# Designing an antibody against a HicB-like antitoxin

The target is a bacterial HicB-like antitoxin domain protein: MTKSYTYRTIIEPDGKFFHGYVPALSGCHTFGKTIAETKRHLKDAIEVYIESLIQEKKIIPSDASFESFETVSFPYPHKVYA

The starting antibody Fv is: VH: EVQLQQSGGELAKPGASVKMSCKSSGYTSTAYYMHWAKQAAGAGLEWIGYILVSAGLAAYNAAFKGKATLAADKSSSTAYMAAAALTSEDSAVYYCARETQHGLEYWGQGTTLTVSS VL: DVLMTQAPLTLPVSLGDQASISCRSSQAVVQGNGANLFEWYLQKPGQSPALLIYKISNRLSGVPDRFSGSGSGTDFTLKISRVEAEDLGVYYCFQQKGTRATFGGGTKLEIK

This is the structural model for those sequences.
């Protein structure tokens, strides 16, 4: 029987690279030259991380977080004085 | 168990280049980082950079950009650090360390580089 | 880049004393963020460095429970409740942030 684990991943620019990490798996991170490459490296990093937890007989964290994106619009601002 | 064996000490003249190695033994994935650190005599640890062994992709401390070059041969489980345009300030012990989910859990024994002044 | 400042630089103790070592980072460690990690290392005389504490407060397997790590934000502390001879050496804090990492300057724990 195969168990599936789903995690949010975060990818952010870091100079000429993109840095990727997994909020639910502290210490699980990678980098790449593109977002697509970083996503591939993240999948590999997650797999290795979980394999290590299984070998150590430790609890595998779940990711119960919900994430959404909201778009709001404002008129182009006039000069604002502090 | 993972063990890291570093190449032997080096004696170099100013202006020369050096390449040192760090061989990982034990059955392990190549999807980990190999970190490198410098420790000059009487000084603390200075982080050089790391390499994702599976992809051959490296990131560096700005202070070592242009000085150090990291490479890896995943088929032999060996990471390399090269340094060019050597000066006496490059004389130090250089460590490799393999990152796990806990941090830099495995360390090599160090390679001593001596650059004549 | 992140700057890590340790204090004291040298900590003389008697065996059995409590020891406390501080590390201040120029950039906060964001708790619950897998991209910003904080660890403690010990380098015993004549040896390679060794990992002691990861994720601020977790002891690596085999590290005695007399070691404890704590802190948040920019301020972190390593405590040793009863110093033993095997604890002597230089302690380093270490932070990974993004694709970069930094060691602290070190704190030498020695017998007074």
């Amino acid at each position: 029987m195969t168990k599936s684990y789903t995690y949010r991943t975060i990818i952010e620019p870091d100079g000429k690279f993109f840095h990727g990490y997994v909020p639910a798996l502290s210490g699980c991170h990678t980098f790449g030259k593109t977002i697509a490459e970083t996503k591939r490296h993240l999948k590999d990093a997650i797999e290795v991380y979980i394999e290590s937890l299984i070998q150590e007989k430790k609890i595998i964290p779940s990711d119960a977080s919900f994430e959404s994106f909201e778009t709001v619009s404002f008129p182009y601002p006039h000069k604002v004085y502090a | 168990e993972v063990q890291l064996q570093q190449s032997g000490g080096e004696l170099a003249k100013p202006g020369a280049s050096v390449k040192m190695s760090c061989k990982s033994s034990g059955y392990t994935s190549t999807a980990y980082y190999m970190h490198w650190a410098k420790q000059a005599a009487g000084a603390g640890l200075e982080w050089i950079g790391y390499i994702l062994v599976s992809a051959g992709l490296a990131a560096y401390n700005a202070a070592f950009k242009g000085k150090a070059t990291l490479a890896a041969d995943k088929s032999s489980s060996t990471a390399y650090m090269a340094a060019a345009a050597l000066t006496s300030e490059d004389s130090a012990v250089y460590y490799c360390a393999r990152e796990t989910q806990h941090g830099l859990e495995y360390w090599g024994q160090g390679t001593t580089l001596t650059v004549s002044s | 880049d992140v700057l890590m400042t340790q204090a004291p630089l040298t900590l003389p103790v008697s065996l059995g004393d409590q020891a406390s070592i501080s590390c201040r980072s120029s950039q906060a460690v964001v708790q619950g963020n897998g991209a910003n990690l904080f660890e403690w290392y010990l380098q015993k005389p004549g040896q390679s460095p060794a990992l002691l504490i990861y994720k601020i407060s977790n002891r690596l397997s085999g590290v005695p429970d007399r070691f404890s790590g704590s802190g948040s934000g920019t301020d972190f502390t390593l405590k040793i409740s009863r110093v033993e001879a095997e604890d002597l050496g230089v302690y380093y804090c270490f932070q990974q942030k993004g694709t970069r990492a930094t060691f602290g300057g070190g704190t030498k724990l020695e017998i007074k």

The site spans strands (D14, F17, H19, Y21, H29 to G32), loops (including S26, G27 and K33) and a helical stretch from E37 to E56. Antibody residues carry H: or L: for heavy or light chain and are numbered sequentially along each; target residues have no prefix. All structures and binding outcomes are computed, not measured.

## Trial 1

H:L57 (CDR-H2) lies against F17, F31, G32 and K33, while L:G34 (CDR-L1) grazes Y21, G27 and H29. With L to V at position H:57 and G to Y at L:34, is binding at least as good?

No, it is predicted to fall short, and no reliable pose emerges. Valine may lack reach, or tyrosine room.

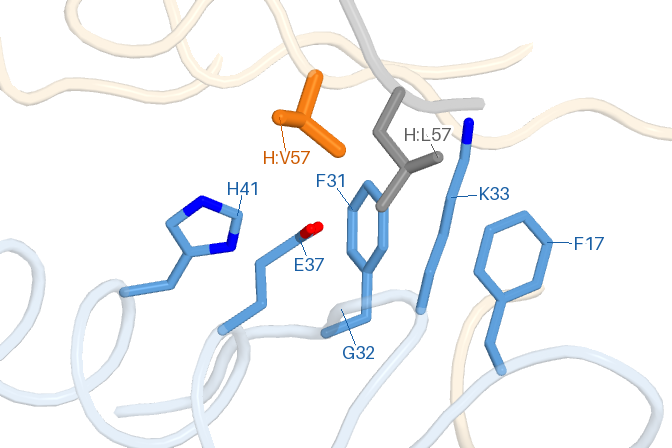
L to V at H:57 near F17 and F31, with the old side chain gray, the new orange and target residues blue. The close-ups each come from a single predicted structure, whose polar contacts are dashed; the discussion ignores those that don't recur across predictions.

## Trial 2

L:L37 (CDR-L1) rests on G27; L:T99 (CDR-L3) hydrogen-bonds to D14 and packs against D14, H19 and F31. Does binding rise after L to D at L:37 and T to S at L:99?

No, predicted binding falls, leaving the pose uncertain. Burying a charge or losing threonine's methyl group could be costly.

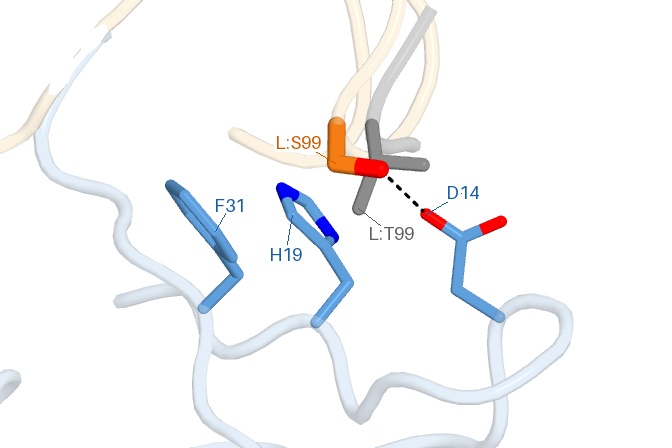
T to S at L:99, with D14, H19 and F31.

## Trial 3

H:L57 covers the F17/F31 patch, and the backbone of L:G98 (CDR-L3) hydrogen-bonds to H19. What are L to V at H:57 and G to F at L:98 likely to do?

Likely diminish binding. Without a dependable pose, contacts cannot say which change is responsible.

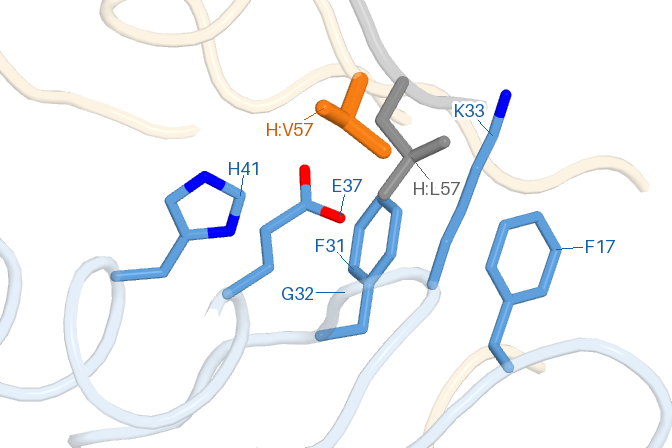
L to V at H:57, with F17, F31, G32 and K33.

## Trial 4

H:Y32 (CDR-H1) has no steady target contact, whereas H:Y50 (CDR-H2) leans on F31. Do Y to F at H:32 and Y to W at H:50 at least preserve binding?

No, the prediction is weaker and the placement unsure. Tryptophan may be too bulky beside F31.

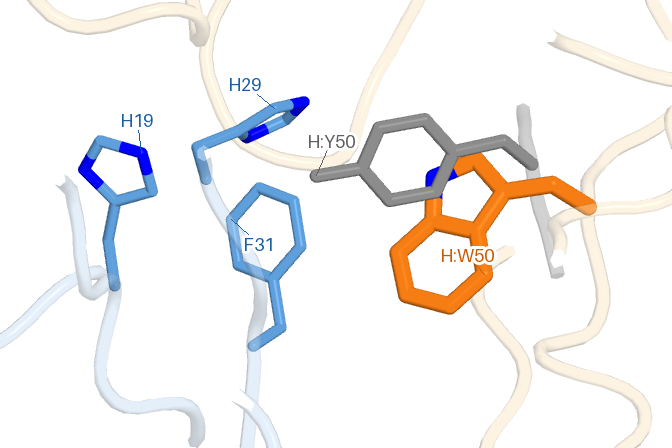
Y to W at H:50, with H19, H29 and F31.

## Trial 5

L:N33 (CDR-L1) packs against Y21, and framework residue L:Y54 brushes K58. Does binding rise after N to Y at L:33 and Y to F at L:54?

No, predicted binding stays about flat, so neither change is kept. The new tyrosine only skims Y21, the phenylalanine makes no steady contact, and H:Y33 loses its hydrogen bond to the F31 backbone. These contacts seem dispensable.

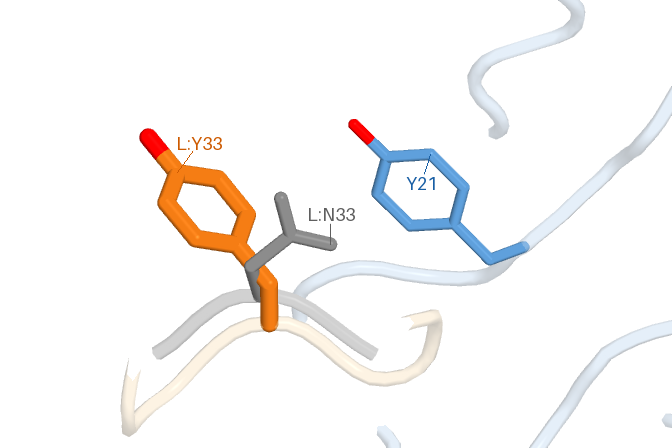
N to Y at L:33, beside Y21.

## Trial 6

H:Q101 (CDR-H3) sits against Y49 and hydrogen-bonds to S52 and E56; L:L37 touches G27. What should Q to I at H:101 and L to F at L:37 do?

Likely enhance binding, and both enter the working design. Isoleucine packs on Y49 and S52, H:H102 takes up hydrogen bonding to E56, and phenylalanine reaches H29 as well as G27. More nonpolar packing, with E56 still paired, may explain the gain.

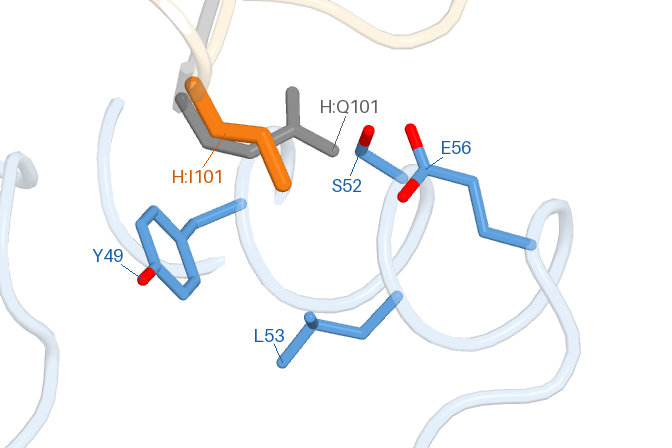
Q to I at H:101, with Y49, S52, L53 and E56.

## Trial 7

H:L52 (CDR-H2) packs against H41, and L:G32 (CDR-L1) just reaches P23. With L to A at H:52 and G to K at L:32, does the variant match the working design?

No, it is predicted to fall far short, with no trustworthy pose. Alanine may leave H41 uncovered, or lysine may disturb its loop.

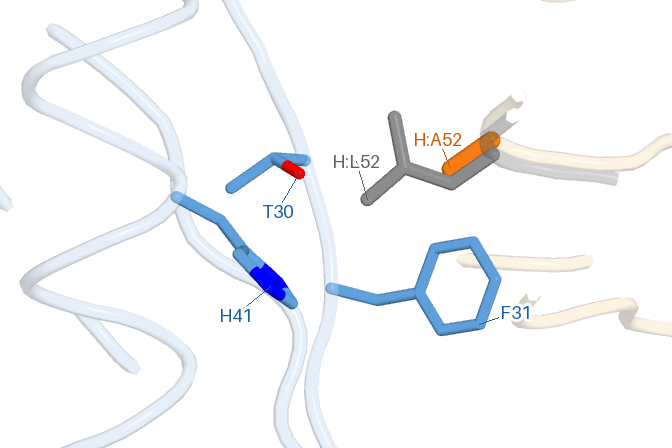
L to A at H:52, with T30, F31 and H41.

## Trial 8

H:Y50 rests on F31, and H:L52 on H41. Does binding rise after Y to N at H:50 and L to K at H:52?

No, computed binding falls, and the antibody docks differently. Lysine forms a salt bridge with E12, hydrogen-bonds to H19 and packs on H19 and Y21; asparagine grazes G27 and H29. These contacts apparently cannot replace the original nonpolar fit.

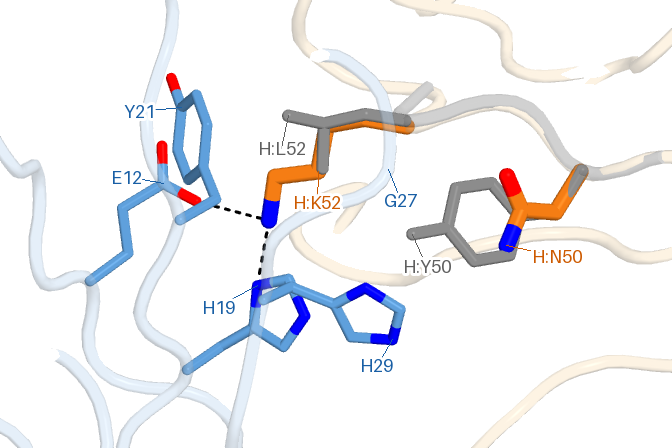
Y to N at H:50 and L to K at H:52 near E12, H19 and H29, with the old binder overlaid on the new pose.

## Trial 9

H:L57 spans F17 and F31 to K33, and L:G98 bonds to H19 through its backbone. What are L to A at H:57 and G to Y at L:98 likely to do?

Likely weaken binding. The pose is unresolved, so lost packing and crowding near H19 both remain possible causes.

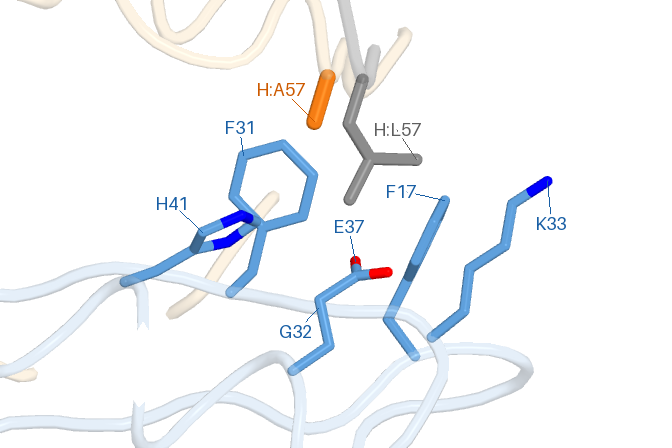
L to A at H:57, with F17, F31, G32 and K33.

## Trial 10

H:A31 (CDR-H1) lightly touches V48; L:K55 (CDR-L2) packs on S26 and hydrogen-bonds to its backbone. Are A to K at H:31 and K to R at L:55 at least as good as the working design?

Yes, they surpass it in the prediction and are carried forward. Lysine lies along D44 and V48 and forms salt bridges with D44 and E47. Arginine keeps the S26 contacts, while H:Y33 loses its bond to the T30 backbone. Charge pairing with the acidic helix is the plausible, though not isolated, cause.

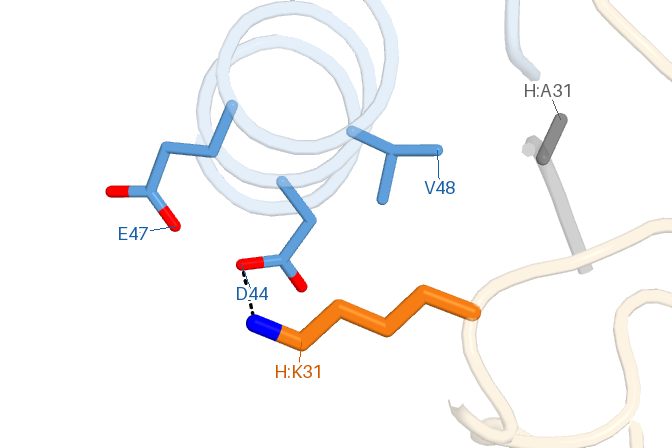
A to K at H:31 near D44, E47 and V48, with the old binder overlaid on the new pose.

## Trial 11

H:Y33 (CDR-H1) packs along H29, T30 and F31, hydrogen-bonding to T30 and the H29 backbone. H:E105 (CDR-H3) has no steady target contact. Does binding rise after Y to L at H:33 and E to A at H:105?

Yes, predicted binding rises greatly, and both are kept. Leucine packs on H29 and F31 without those hydrogen bonds, alanine makes no steady contact, and H:H102 now packs against E56. Contacts alone do not explain so large a gain. Leucine may fit more easily, or shedding a negative charge may suit this acidic site.

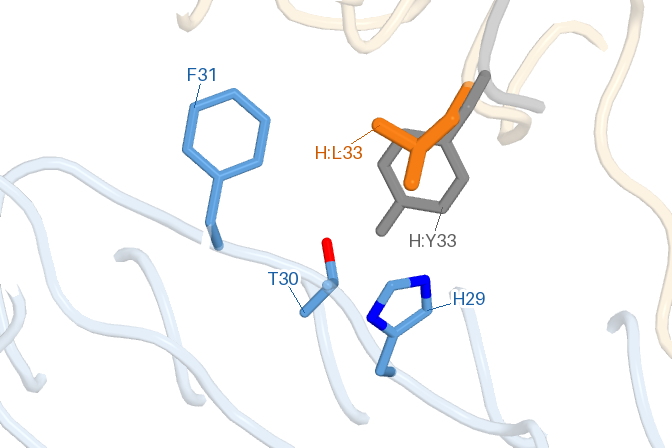
Y to L at H:33, with H29, T30 and F31.

## Trial 12

H:Y27 (CDR-H1) has no steady target contact, and H:Y50 packs on F31. What should Y to N at H:27 and Y to M at H:50 do?

Likely little to binding, and the working design stands. Methionine still meets F31, suggesting a ring is optional. Asparagine stays off the target, while H:L33 loses H29 and L:G98 its bond to H19.

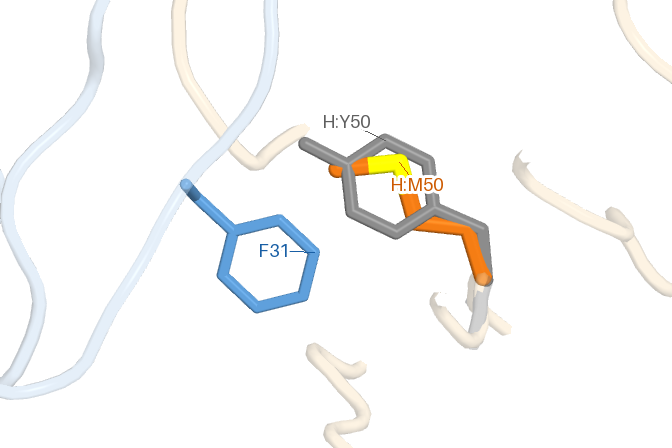
Y to M at H:50, beside F31.

## Trial 13

H:L57 covers F17 and F31 to K33, and its neighbor H:A58 skims F17 and F31. With L to A at H:57 and A to I at H:58, does binding hold up?

No, it is expected to fall short. Alanine retains only F31 and isoleucine still just skims the patch, though H:A55 gains H41. Leucine's reach probably matters, since every variant shortening it fares worse.

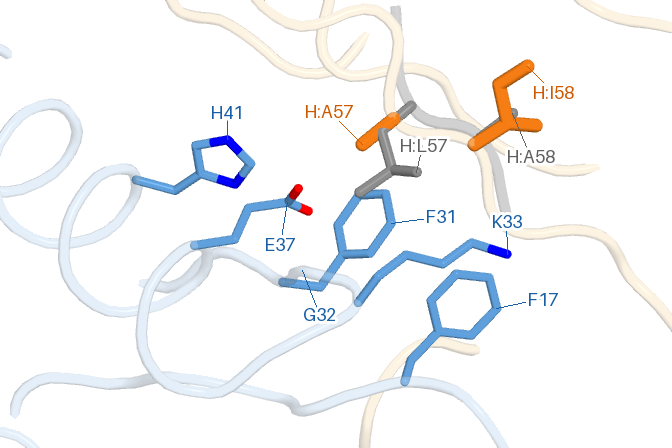
L to A at H:57 and A to I at H:58, near F17 and F31.

## Trial 14

H:I101 packs on Y49 and S52, and L:R55 holds S26. Does binding rise after I to A at H:101 and R to K at L:55?

No, modelled binding falls. Lysine preserves the S26 contacts, but alanine keeps only Y49, and H:H102 stops packing on E56. Thinner coverage of the helix is the likelier cause.

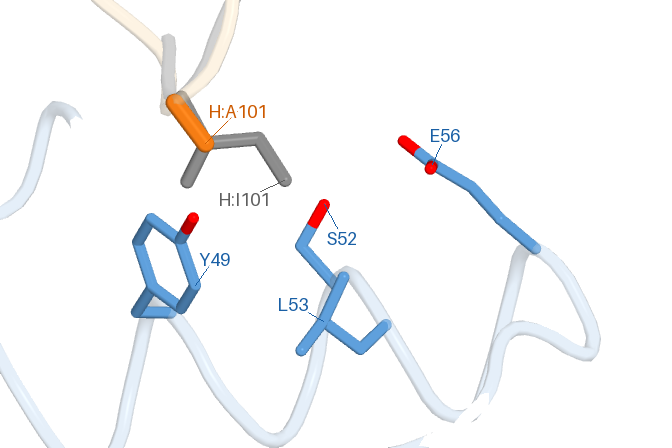
I to A at H:101, with Y49, S52, L53 and E56.

## Trial 15

H:L33 lies on H29 and F31, and the L:G98 backbone bonds to H19. What are L to G at H:33 and G to Y at L:98 likely to do?

Likely diminish binding sharply. Glycine has no steady contact, tyrosine merely brushes D14 and H19, and L:T99 stops packing on both. New contacts elsewhere, with F31, Y21 and S26, do not compensate. A gap at H:33 and crowding at L:98 may both contribute.

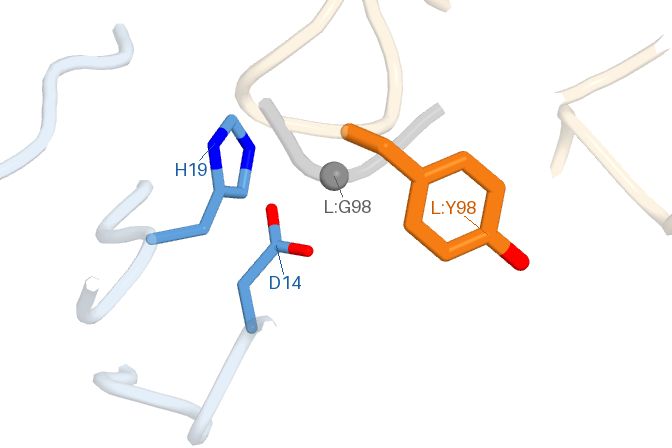
G to Y at L:98, with D14 and H19.

## Trial 16

H:Y50 meets F31, and L:G98 hydrogen-bonds to H19. Do Y to F at H:50 and G to A at L:98 at least equal the working design?

Yes, they roughly match it in the prediction, but are not adopted. Phenylalanine keeps F31, so the hydroxyl seems unnecessary. Alanine trades the hydrogen bond for packing on D14 and H19, while H:L33 loses H29 and L:T99 loses H19. A methyl group apparently fits at L:98.

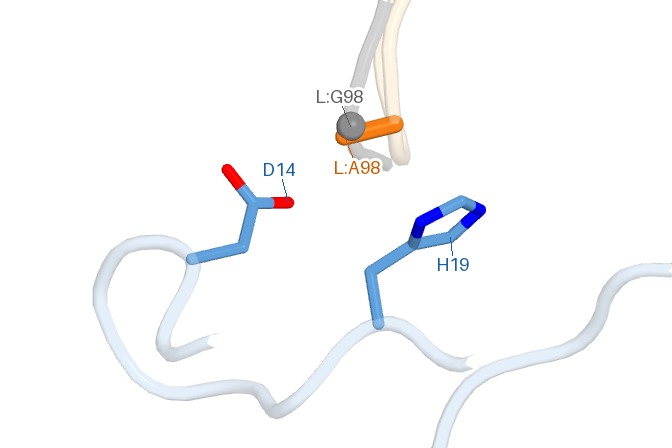
G to A at L:98, with D14 and H19.

## Trial 17

H:A58 grazes F17 and F31; L:T99 bonds to D14 through side chain and backbone and packs on D14, H19 and F31. Does binding rise after A to W at H:58 and T to K at L:99?

No, predicted binding drops steeply. Tryptophan gains no firm contact. Lysine keeps the backbone bond and packs on D14 and F17, but forms no salt bridge. H:A59 loses F17 and F31, and L:G98 its bond to H19. Added bulk probably unseats these loops.

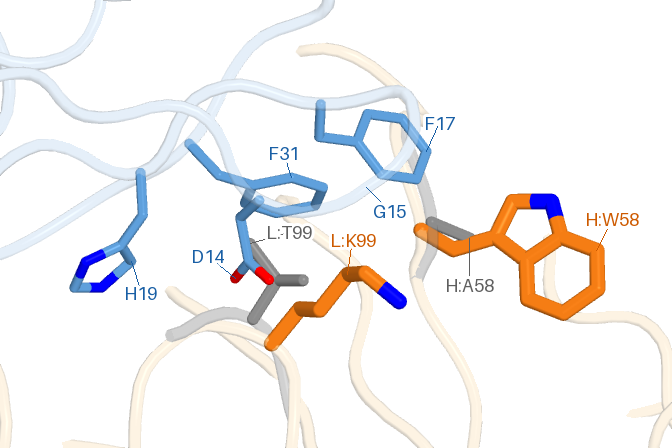
T to K at L:99 and A to W at H:58, near D14, F17, H19 and F31.

## What does this target want from a binder?

The best design combines trials 6, 10 and 11, and is predicted to bind far better than the start, with a confidently modelled interface: VH: EVQLQQSGGELAKPGASVKMSCKSSGYTSTKYLMHWAKQAAGAGLEWIGYILVSAGLAAYNAAFKGKATLAADKSSSTAYMAAAALTSEDSAVYYCARETIHGLAYWGQGTTLTVSS VL: DVLMTQAPLTLPVSLGDQASISCRSSQAVVQGNGANFFEWYLQKPGQSPALLIYRISNRLSGVPDRFSGSGSGTDFTLKISRVEAEDLGVYYCFQQKGTRATFGGGTKLEIK

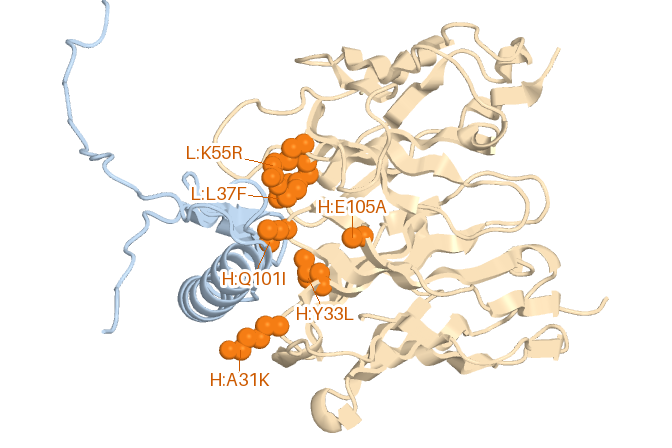
The final complex, with the target pale blue, the binder pale orange and changed side chains as orange spheres.

Because changes came in pairs, each position's preference is an inference. On the strands around F31, the predictions favor nonpolar coverage: leucine at H:33 and H:57, phenylalanine at L:37, and tyrosine, phenylalanine or methionine at H:50. Near D14 and H19, they favor glycine or alanine at L:98 and threonine at L:99.

Along the helix, they favor leucine at H:52 against H41, lysine at H:31 beside D44 and E47, and isoleucine at H:101 on Y49 and S52, with H:H102 bonding to E56. H:E99 bonds to H29, L:R55 to the S26 backbone, and neutral alanine at H:105 accompanies the large gain.

They disfavor shrinking the nonpolar side chains at H:33, H:52, H:57 or H:101, aromatic rings at L:98, tryptophan at H:50 or H:58, and charges at H:52, L:37 or L:99.